Designing a minibinder against a HicA family toxin

The target is a bacterial addiction module toxin of the HicA family.

Target sequence: MIPPKRLIRALKKAGFVIIRQKGSHVAMKNIENGLTTSVPQHPGNLKKGLFKAILKQANITEDELRKLL

Starting binder sequence: MNFNAREQAMLRDAYKALAGLIAKLKRQGVSDAEIGRRALRSVRRLVSSNEEDYPKLAESYRQVARRYRDEPAGLLDFVPAKYAELAAQ

Predicted complex (target, then binder):
């Protein structure tokens, strides 16, 4: 699993930007295509189910994400 | 207007995304008027999504949206220039 900071960095490389932070959640938006996703910044690694949900909302495959890590 | 470090980073990232969208649509041959309209809609979304937690950022975006309401194509010059300014800091 990966920590939230690393996922946020990978999402930025995929074209997402940090546009809002609410509490422990960072709202990221790919303005190009309108997709949004939310990344919680709690200590520790993201749970597997949450990690997959974040990628699904961003329309990013795990293989694509790995190339951006 | 003074922004703390977090607000500065968010402002920079927002204008980077807007400038990127403009450049992409230009390469695709989208008209200046349509690019401006899409950029203005994105600026307005930044206002609404930031007004609760980042009211200074939201006010900054609101001023831009108001300034270009009747001439959205002006954003094609303003956005890249603003981003270049923010990136140089």

Every structure here is a prediction, and every binding outcome is computed from those structures rather than measured.

Does the binder hold the target more tightly if we change its Asn50 to Leu, Asp70 to Arg and Glu71 to Gly? No, predicted binding is essentially unchanged. Position 50 lies in helix 2 and the others in a loop. Neither version docks convincingly, so there are no contacts to compare, and we keep the starting design.

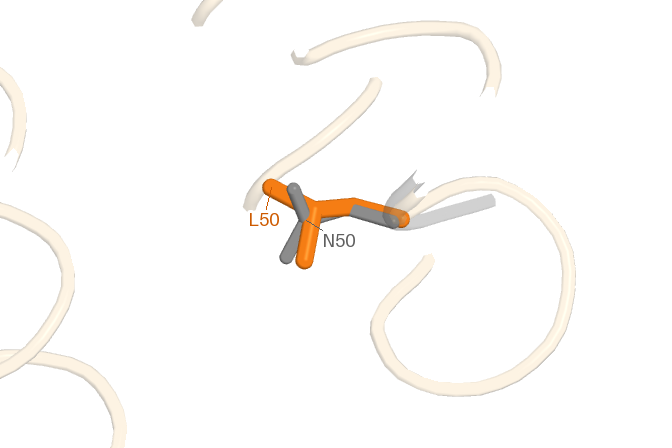
Asn50 to Leu, with the old binder overlaid on the new pose, the old side chain gray and the new one orange; target residues, blue elsewhere, are too distant to draw. Only one of the repeated predictions is pictured each time, with dashes for its possible hydrogen bonds; the discussion ignores those that don't recur across predictions.

True or false: with Leu21 to Asp in helix 1 and Asp53 to Gly in helix 2, the binder no longer binds as well as the starting design? True, it is predicted to bind less well. Neither version has a reliable pose, so contacts cannot tell us why.

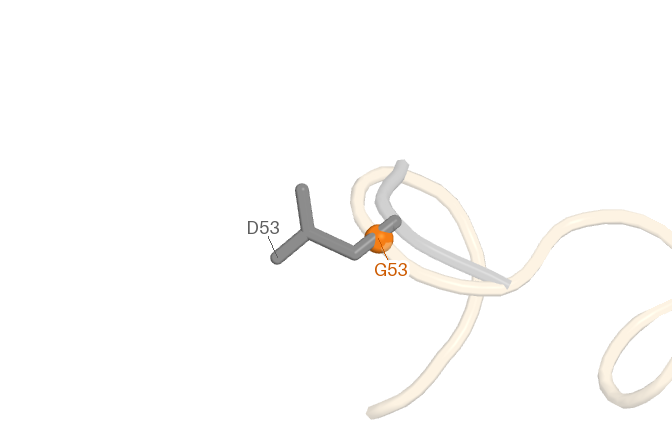
Asp53 to Gly, with the old binder overlaid on the new pose and no target residue near enough to draw.

How do Arg6 to Met and Arg69 to Gln affect the binder? It is predicted to outperform the starting design by a wide margin, and a credible pose appears. Met6 in helix 1 grazes target Gln21, while Gln69 in helix 3 makes no lasting contact. Shedding two positive charges may help against this lysine-rich target, though neither replacement is tested alone. Both carry forward into the best design so far.

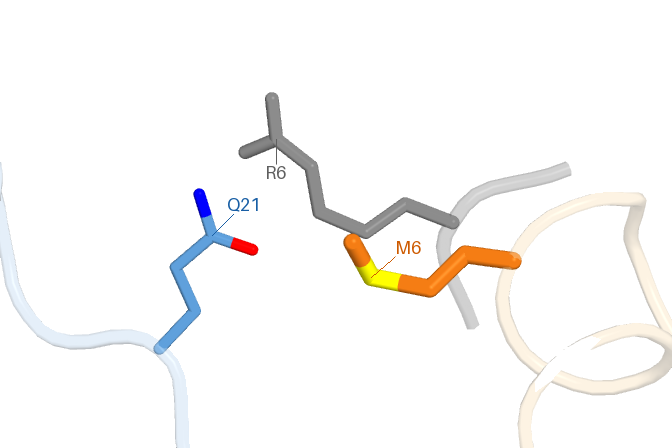
Arg6 to Met, beside target Gln21.

Which binds more tightly, the best design so far or a variant with Met10 to Leu, Ser42 to Thr and Ser49 to Asp? The best design so far, by a large predicted margin. Position 10 in helix 1 shifts from target Ile19 to Ile18. In helix 2, Asp49 gains a salt bridge to target Lys29, but Thr42 lacks serine's hydrogen bond to the backbone of target Ile31. Binder Leu21 and Arg45 also stop resting against that isoleucine, suggesting a loosened fit around it.

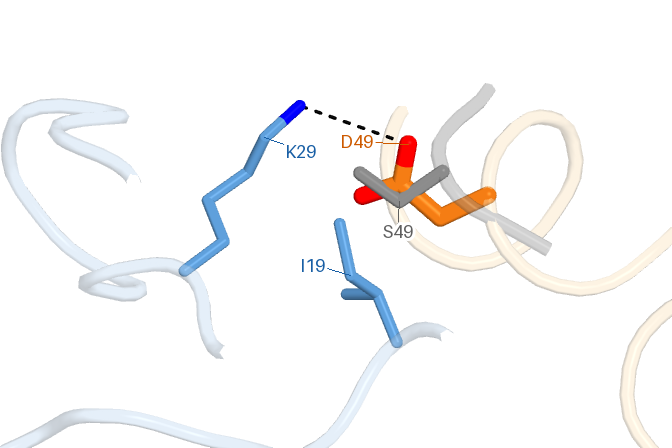
Ser49 to Asp, with target Ile19 and Lys29.

What do Asp13 to Glu, Ala14 to Asn and Arg45 to Tyr do to affinity? Predicted affinity falls sharply, and the binder can no longer be placed reliably. In helix 1, Asp13 had paired with target Lys12 and Ala14 had brushed target Val17. Arg45 in helix 2 may be the greatest loss, since it lay against target Lys29, Ile31 and Gly34 and hydrogen bonded to the backbone of Ile31 and Glu32.

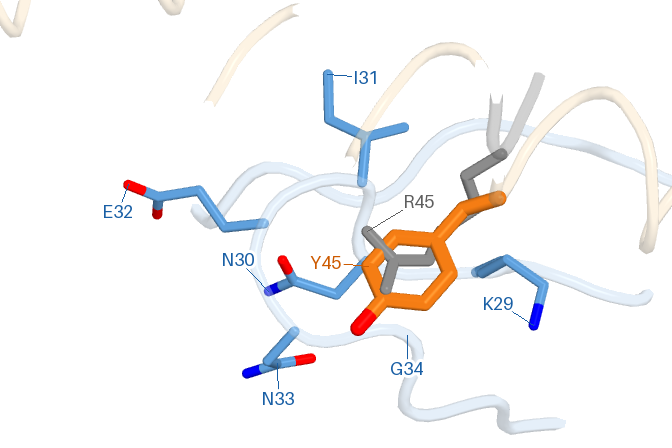
Arg45 to Tyr, with the target stretch from Lys29 to Gly34.

A variant with Leu21 to His, Ser42 to Val and Tyr54 to Trp binds about as well as the best design so far: true or false? False; it is predicted to bind far worse, with no dependable pose. Histidine brings polarity where Leu21 met target Ile31 and Glu32, and valine lacks the hydroxyl of Ser42. Either could matter, as could extra bulk at loop position 54, which only skimmed target Ile19, Arg20 and Gln21.

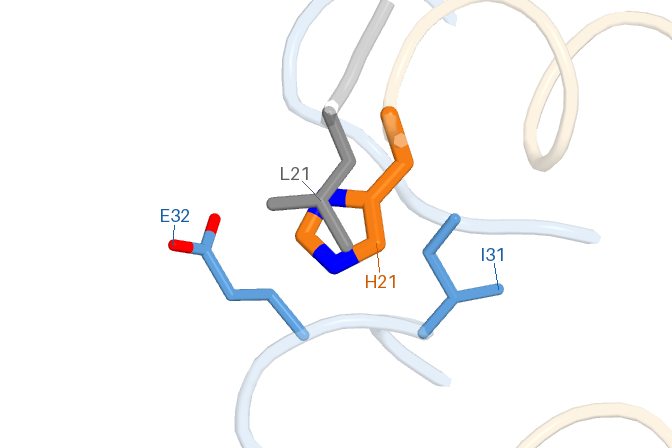
Leu21 to His, with target Ile31 and Glu32.

Do Asp13 to Glu and Ser49 to Asp give tighter binding than the best design so far? No, computed binding is essentially unchanged. Position 13 loses its salt bridge to target Lys12 while Asp49 gains one to target Lys29, and binder Arg45 gives up part of its hold on target Ile31 and Glu32. Gains and losses may cancel, and neither replacement is kept.

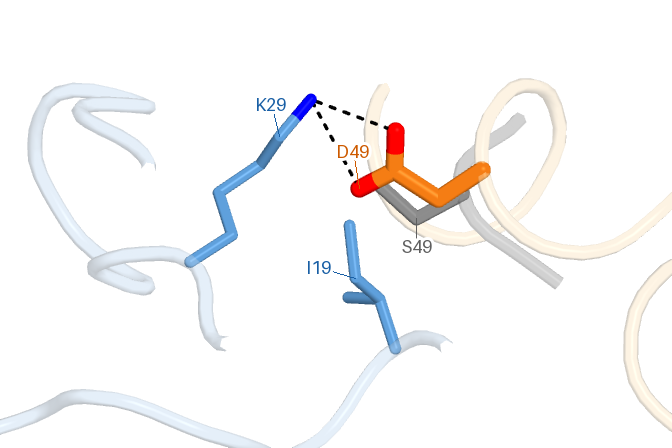
Ser49 to Asp, beside target Ile19 and Lys29.

True or false: with Gln8 to Arg, Ser42 to Asn and Asn50 to Leu, the binder falls short of the best design so far? True, it is expected to bind much less well. The contacts explain little. Position 8 in helix 1 stays off the target, Asn42 keeps the hydrogen bond to target Ile31, and Leu50 settles against target Ile19. Binder Leu21 does lose contact with target Ile31, perhaps because the larger Asn42 crowds the site.

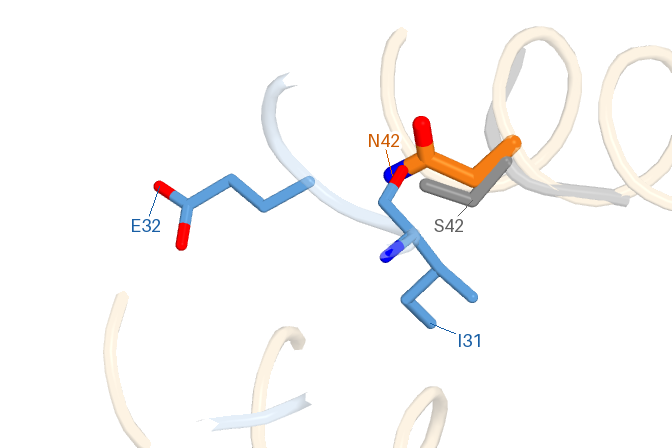
Ser42 to Asn, with target Ile31 and Glu32.

How does the binder fare with Ser42 to Ala, Tyr54 to His and Gln69 to Glu? It is predicted to fall far behind the best design so far, and its placement becomes uncertain. Tyr54 touched the target only lightly and Gln69 had no steady partner, so a plausible cause is that alanine cannot make serine's hydrogen bond to target Ile31.

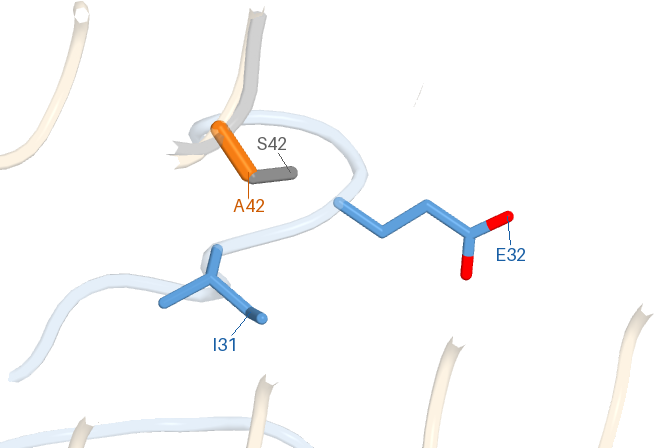
Ser42 to Ala, overlaid on the earlier pose, with target Ile31 and Glu32.

Which binds more tightly, a variant with Met6 to Ile, Asp13 to Gly and Leu18 to Tyr, or the best design so far? The prediction strongly favors the best design so far, and the variant finds no convincing pose. All three replacements are in helix 1. Glycine removes the charge that paired with target Lys12, and tyrosine may be too large where Leu18 met target Ile31.

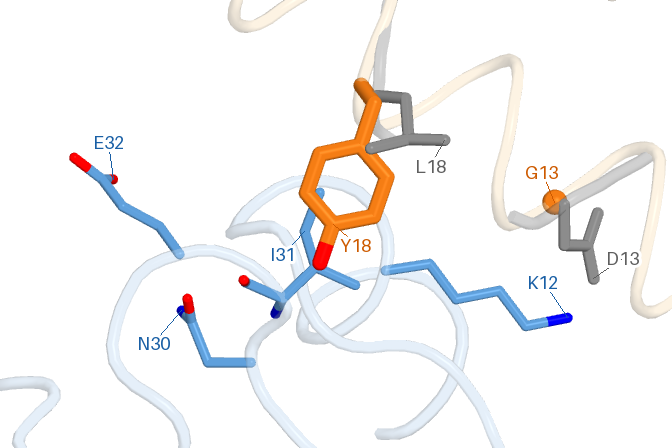
Asp13 to Gly and Leu18 to Tyr, overlaid on the earlier pose, with target Lys12, Asn30, Ile31 and Glu32.

What happens to affinity with Met10 to Phe, Leu18 to Val and Lys24 to Thr? Modelled affinity drops steeply, and docking becomes unreliable. These helix 1 residues had met target Ile19, Ile31 and Glu32, respectively. A rigid ring at 10, a shorter reach at 18 and the loss of the Lys24 salt bridge could each contribute.

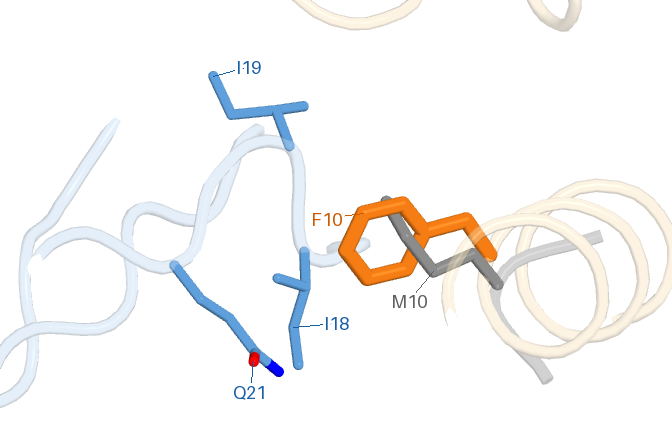
Met10 to Phe, with target Ile18, Ile19 and Gln21.

Ala14 to Glu and Arg45 to His leave binding about equal to the best design so far: true or false? False; predicted binding is far worse, with no trustworthy pose. Histidine is probably too short to reproduce arginine's bonds to the target backbone, and glutamate puts a charge near the nonpolar target Val17.

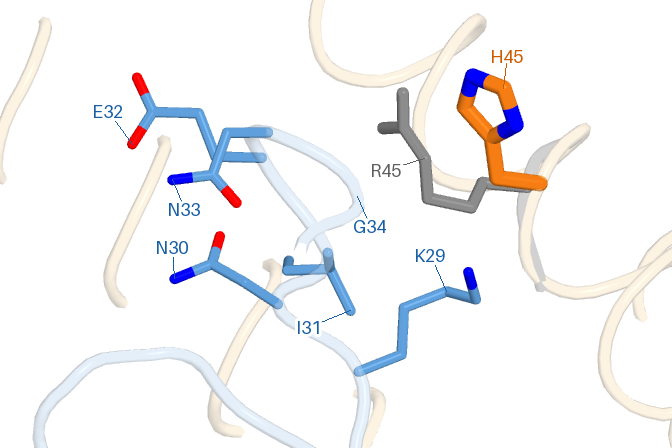
Arg45 to His, overlaid on the earlier pose, with target Lys29 through Gly34.

Do Ala14 to Gly and Asp70 to Arg tighten binding relative to the best design so far? No, predicted binding stays about the same. Glycine brushes target Val17 just as alanine did, and loop position 70 has no lasting target contact with either charge. Neither replacement is adopted from this trial.

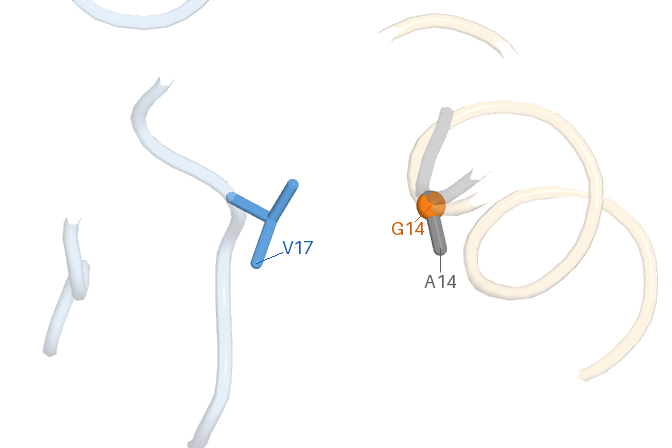
Ala14 to Gly, beside target Val17.

True or false: with Ala14 to Ile, Lys24 to Phe and Tyr54 to Arg, the binder no longer binds as well as the best design so far? True, modelled binding is much weaker and the pose is uncertain. Isoleucine may crowd target Val17, phenylalanine cannot form a salt bridge with target Glu32, and Arg54 may be repelled by target Arg20.

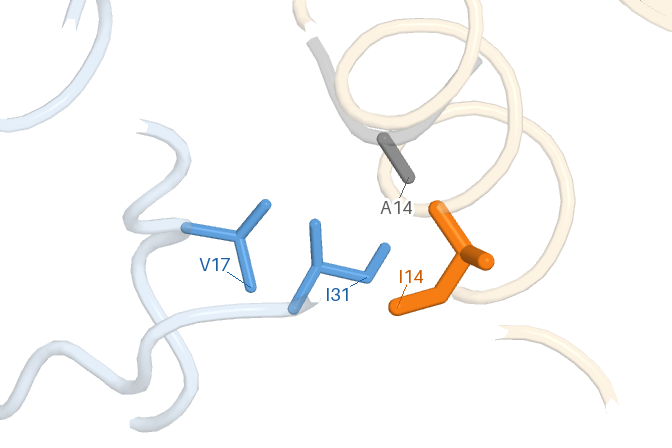
Ala14 to Ile, with target Val17 and Ile31.

How do Ala14 to Gly, Asn50 to Leu and Tyr68 to Phe affect the binder? It is predicted to outperform the best design so far, and all three carry forward. Asn50 only grazed target Ile19, whereas Leu50 nestles against it, matching one hydrophobic side chain with another. Gly14 still brushes target Val17, and position 68 in helix 3 remains off the interface. Leu50 is the likeliest contributor, but it is never tested alone, and the earlier combinations containing it brought no gain.

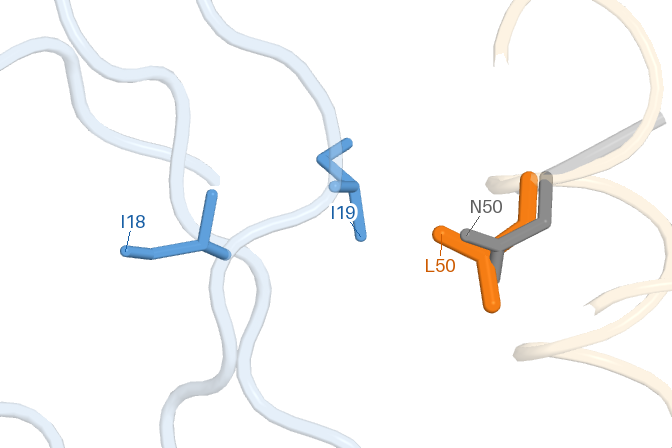
Asn50 to Leu, with target Ile18 and Ile19.

Which binds more tightly, this updated design or a variant with Arg45 to Lys, Leu50 to Phe and Tyr54 to Leu? The updated design, according to the prediction. Lys45 keeps the charge but lacks arginine's hydrogen bonds to the backbone of target Ile31 and Glu32, suggesting that charge alone is not enough. Phe50 still lies against target Ile19, but Leu54 scarcely reaches it. Binder Ser49 trades packing for a hydrogen bond with target Lys29, and binder Met6 loses its packing against target Gln21.

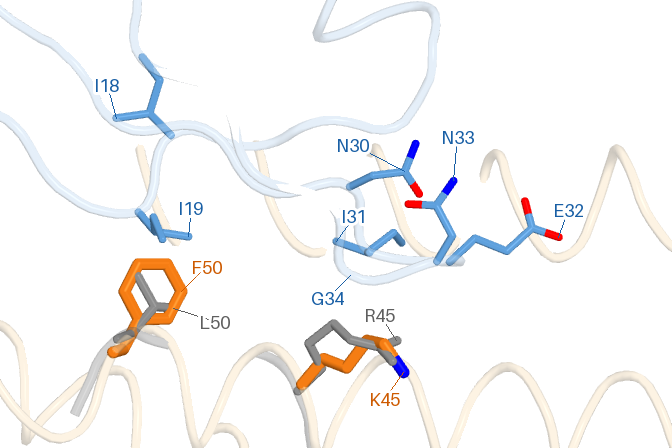
Arg45 to Lys and Leu50 to Phe, with target Ile18, Ile19 and Asn30 through Gly34.

What is the effect of Ala17 to Met and Leu46 to Val on affinity? Computed affinity decreases greatly, and no reliable pose remains. Ala17 in helix 1 and Leu46 in helix 2 both pressed against target Ile31. Enlarging one and shortening the other probably spoils the pocket around it.

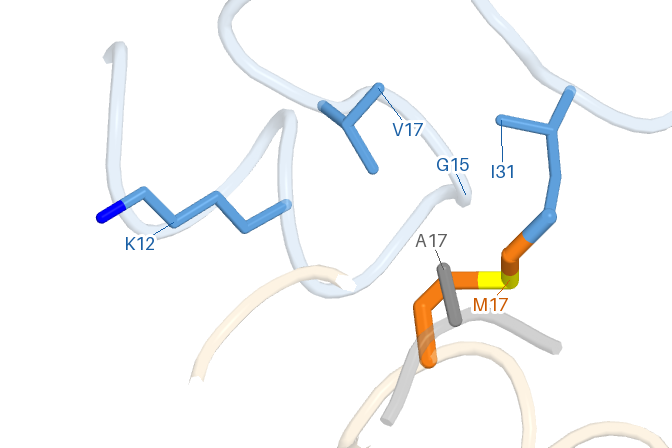
Ala17 to Met, with target Lys12, Gly15, Val17 and Ile31.

A variant with Lys24 to Asn and Ser42 to Ala binds about as well as the best design so far: true or false? False; it is predicted to bind far worse and does not dock convincingly. The replacements remove the charge that paired with target Glu32 and the hydroxyl that bonded to target Ile31, and either loss may be responsible.

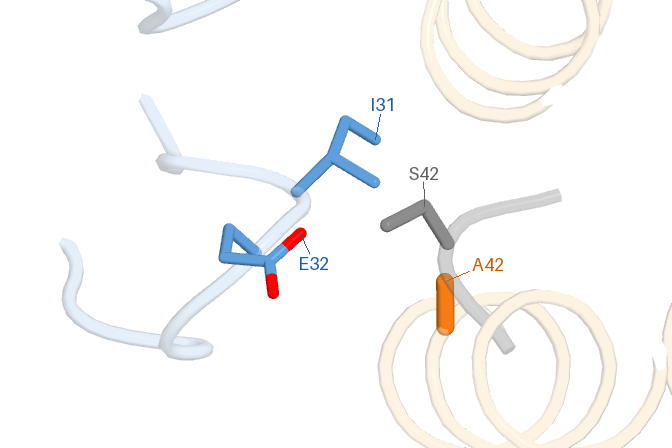
Ser42 to Ala, beside target Ile31 and Glu32.

The best design overall carries Arg6 to Met, Ala14 to Gly, Asn50 to Leu, Tyr68 to Phe and Arg69 to Gln. It is predicted to bind far better than the start, with a confidently modelled interface.

Final binder sequence: MNFNAMEQAMLRDGYKALAGLIAKLKRQGVSDAEIGRRALRSVRRLVSSLEEDYPKLAESYRQVARRFQDEPAGLLDFVPAKYAELAAQ

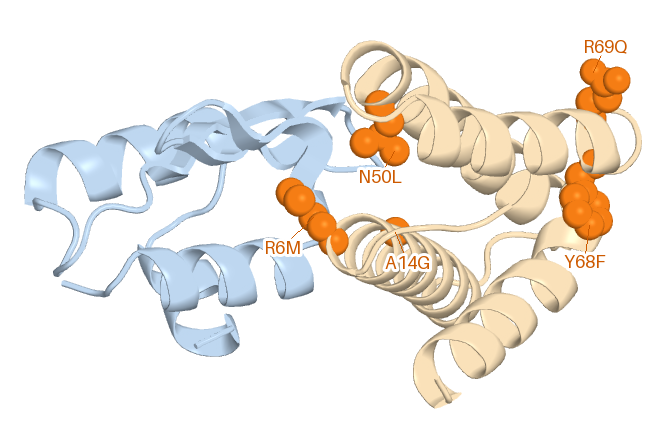
The final complex, with the target pale blue, the binder pale orange and the side chains that differ from the start as orange spheres.

What, then, does this target want? The predictions favor a snug nonpolar pocket around target Ile31, built from binder Ala17, Leu18, Leu21 and Leu46, with binder Ser42 and Arg45 hydrogen bonding to the target backbone there. Binder Leu50 and Tyr54, helped by Ser49, cover target Ile19, and binder Met6 rests against target Gln21. Complementary charges complete the interface: binder Asp13 with target Lys12, binder Lys24 with target Glu32, and binder Glu52 and Asp53 with target Arg20.

Because the replacements came in groups, advice on single positions is an inference. The predictions favor alanine or glycine at binder position 14 and neutral side chains over the two arginines at 6 and 69. They disfavor resizing the pocket residues or making them polar, removing the positive charge at 24, and exchanging Ser42 or Arg45, even for close relatives.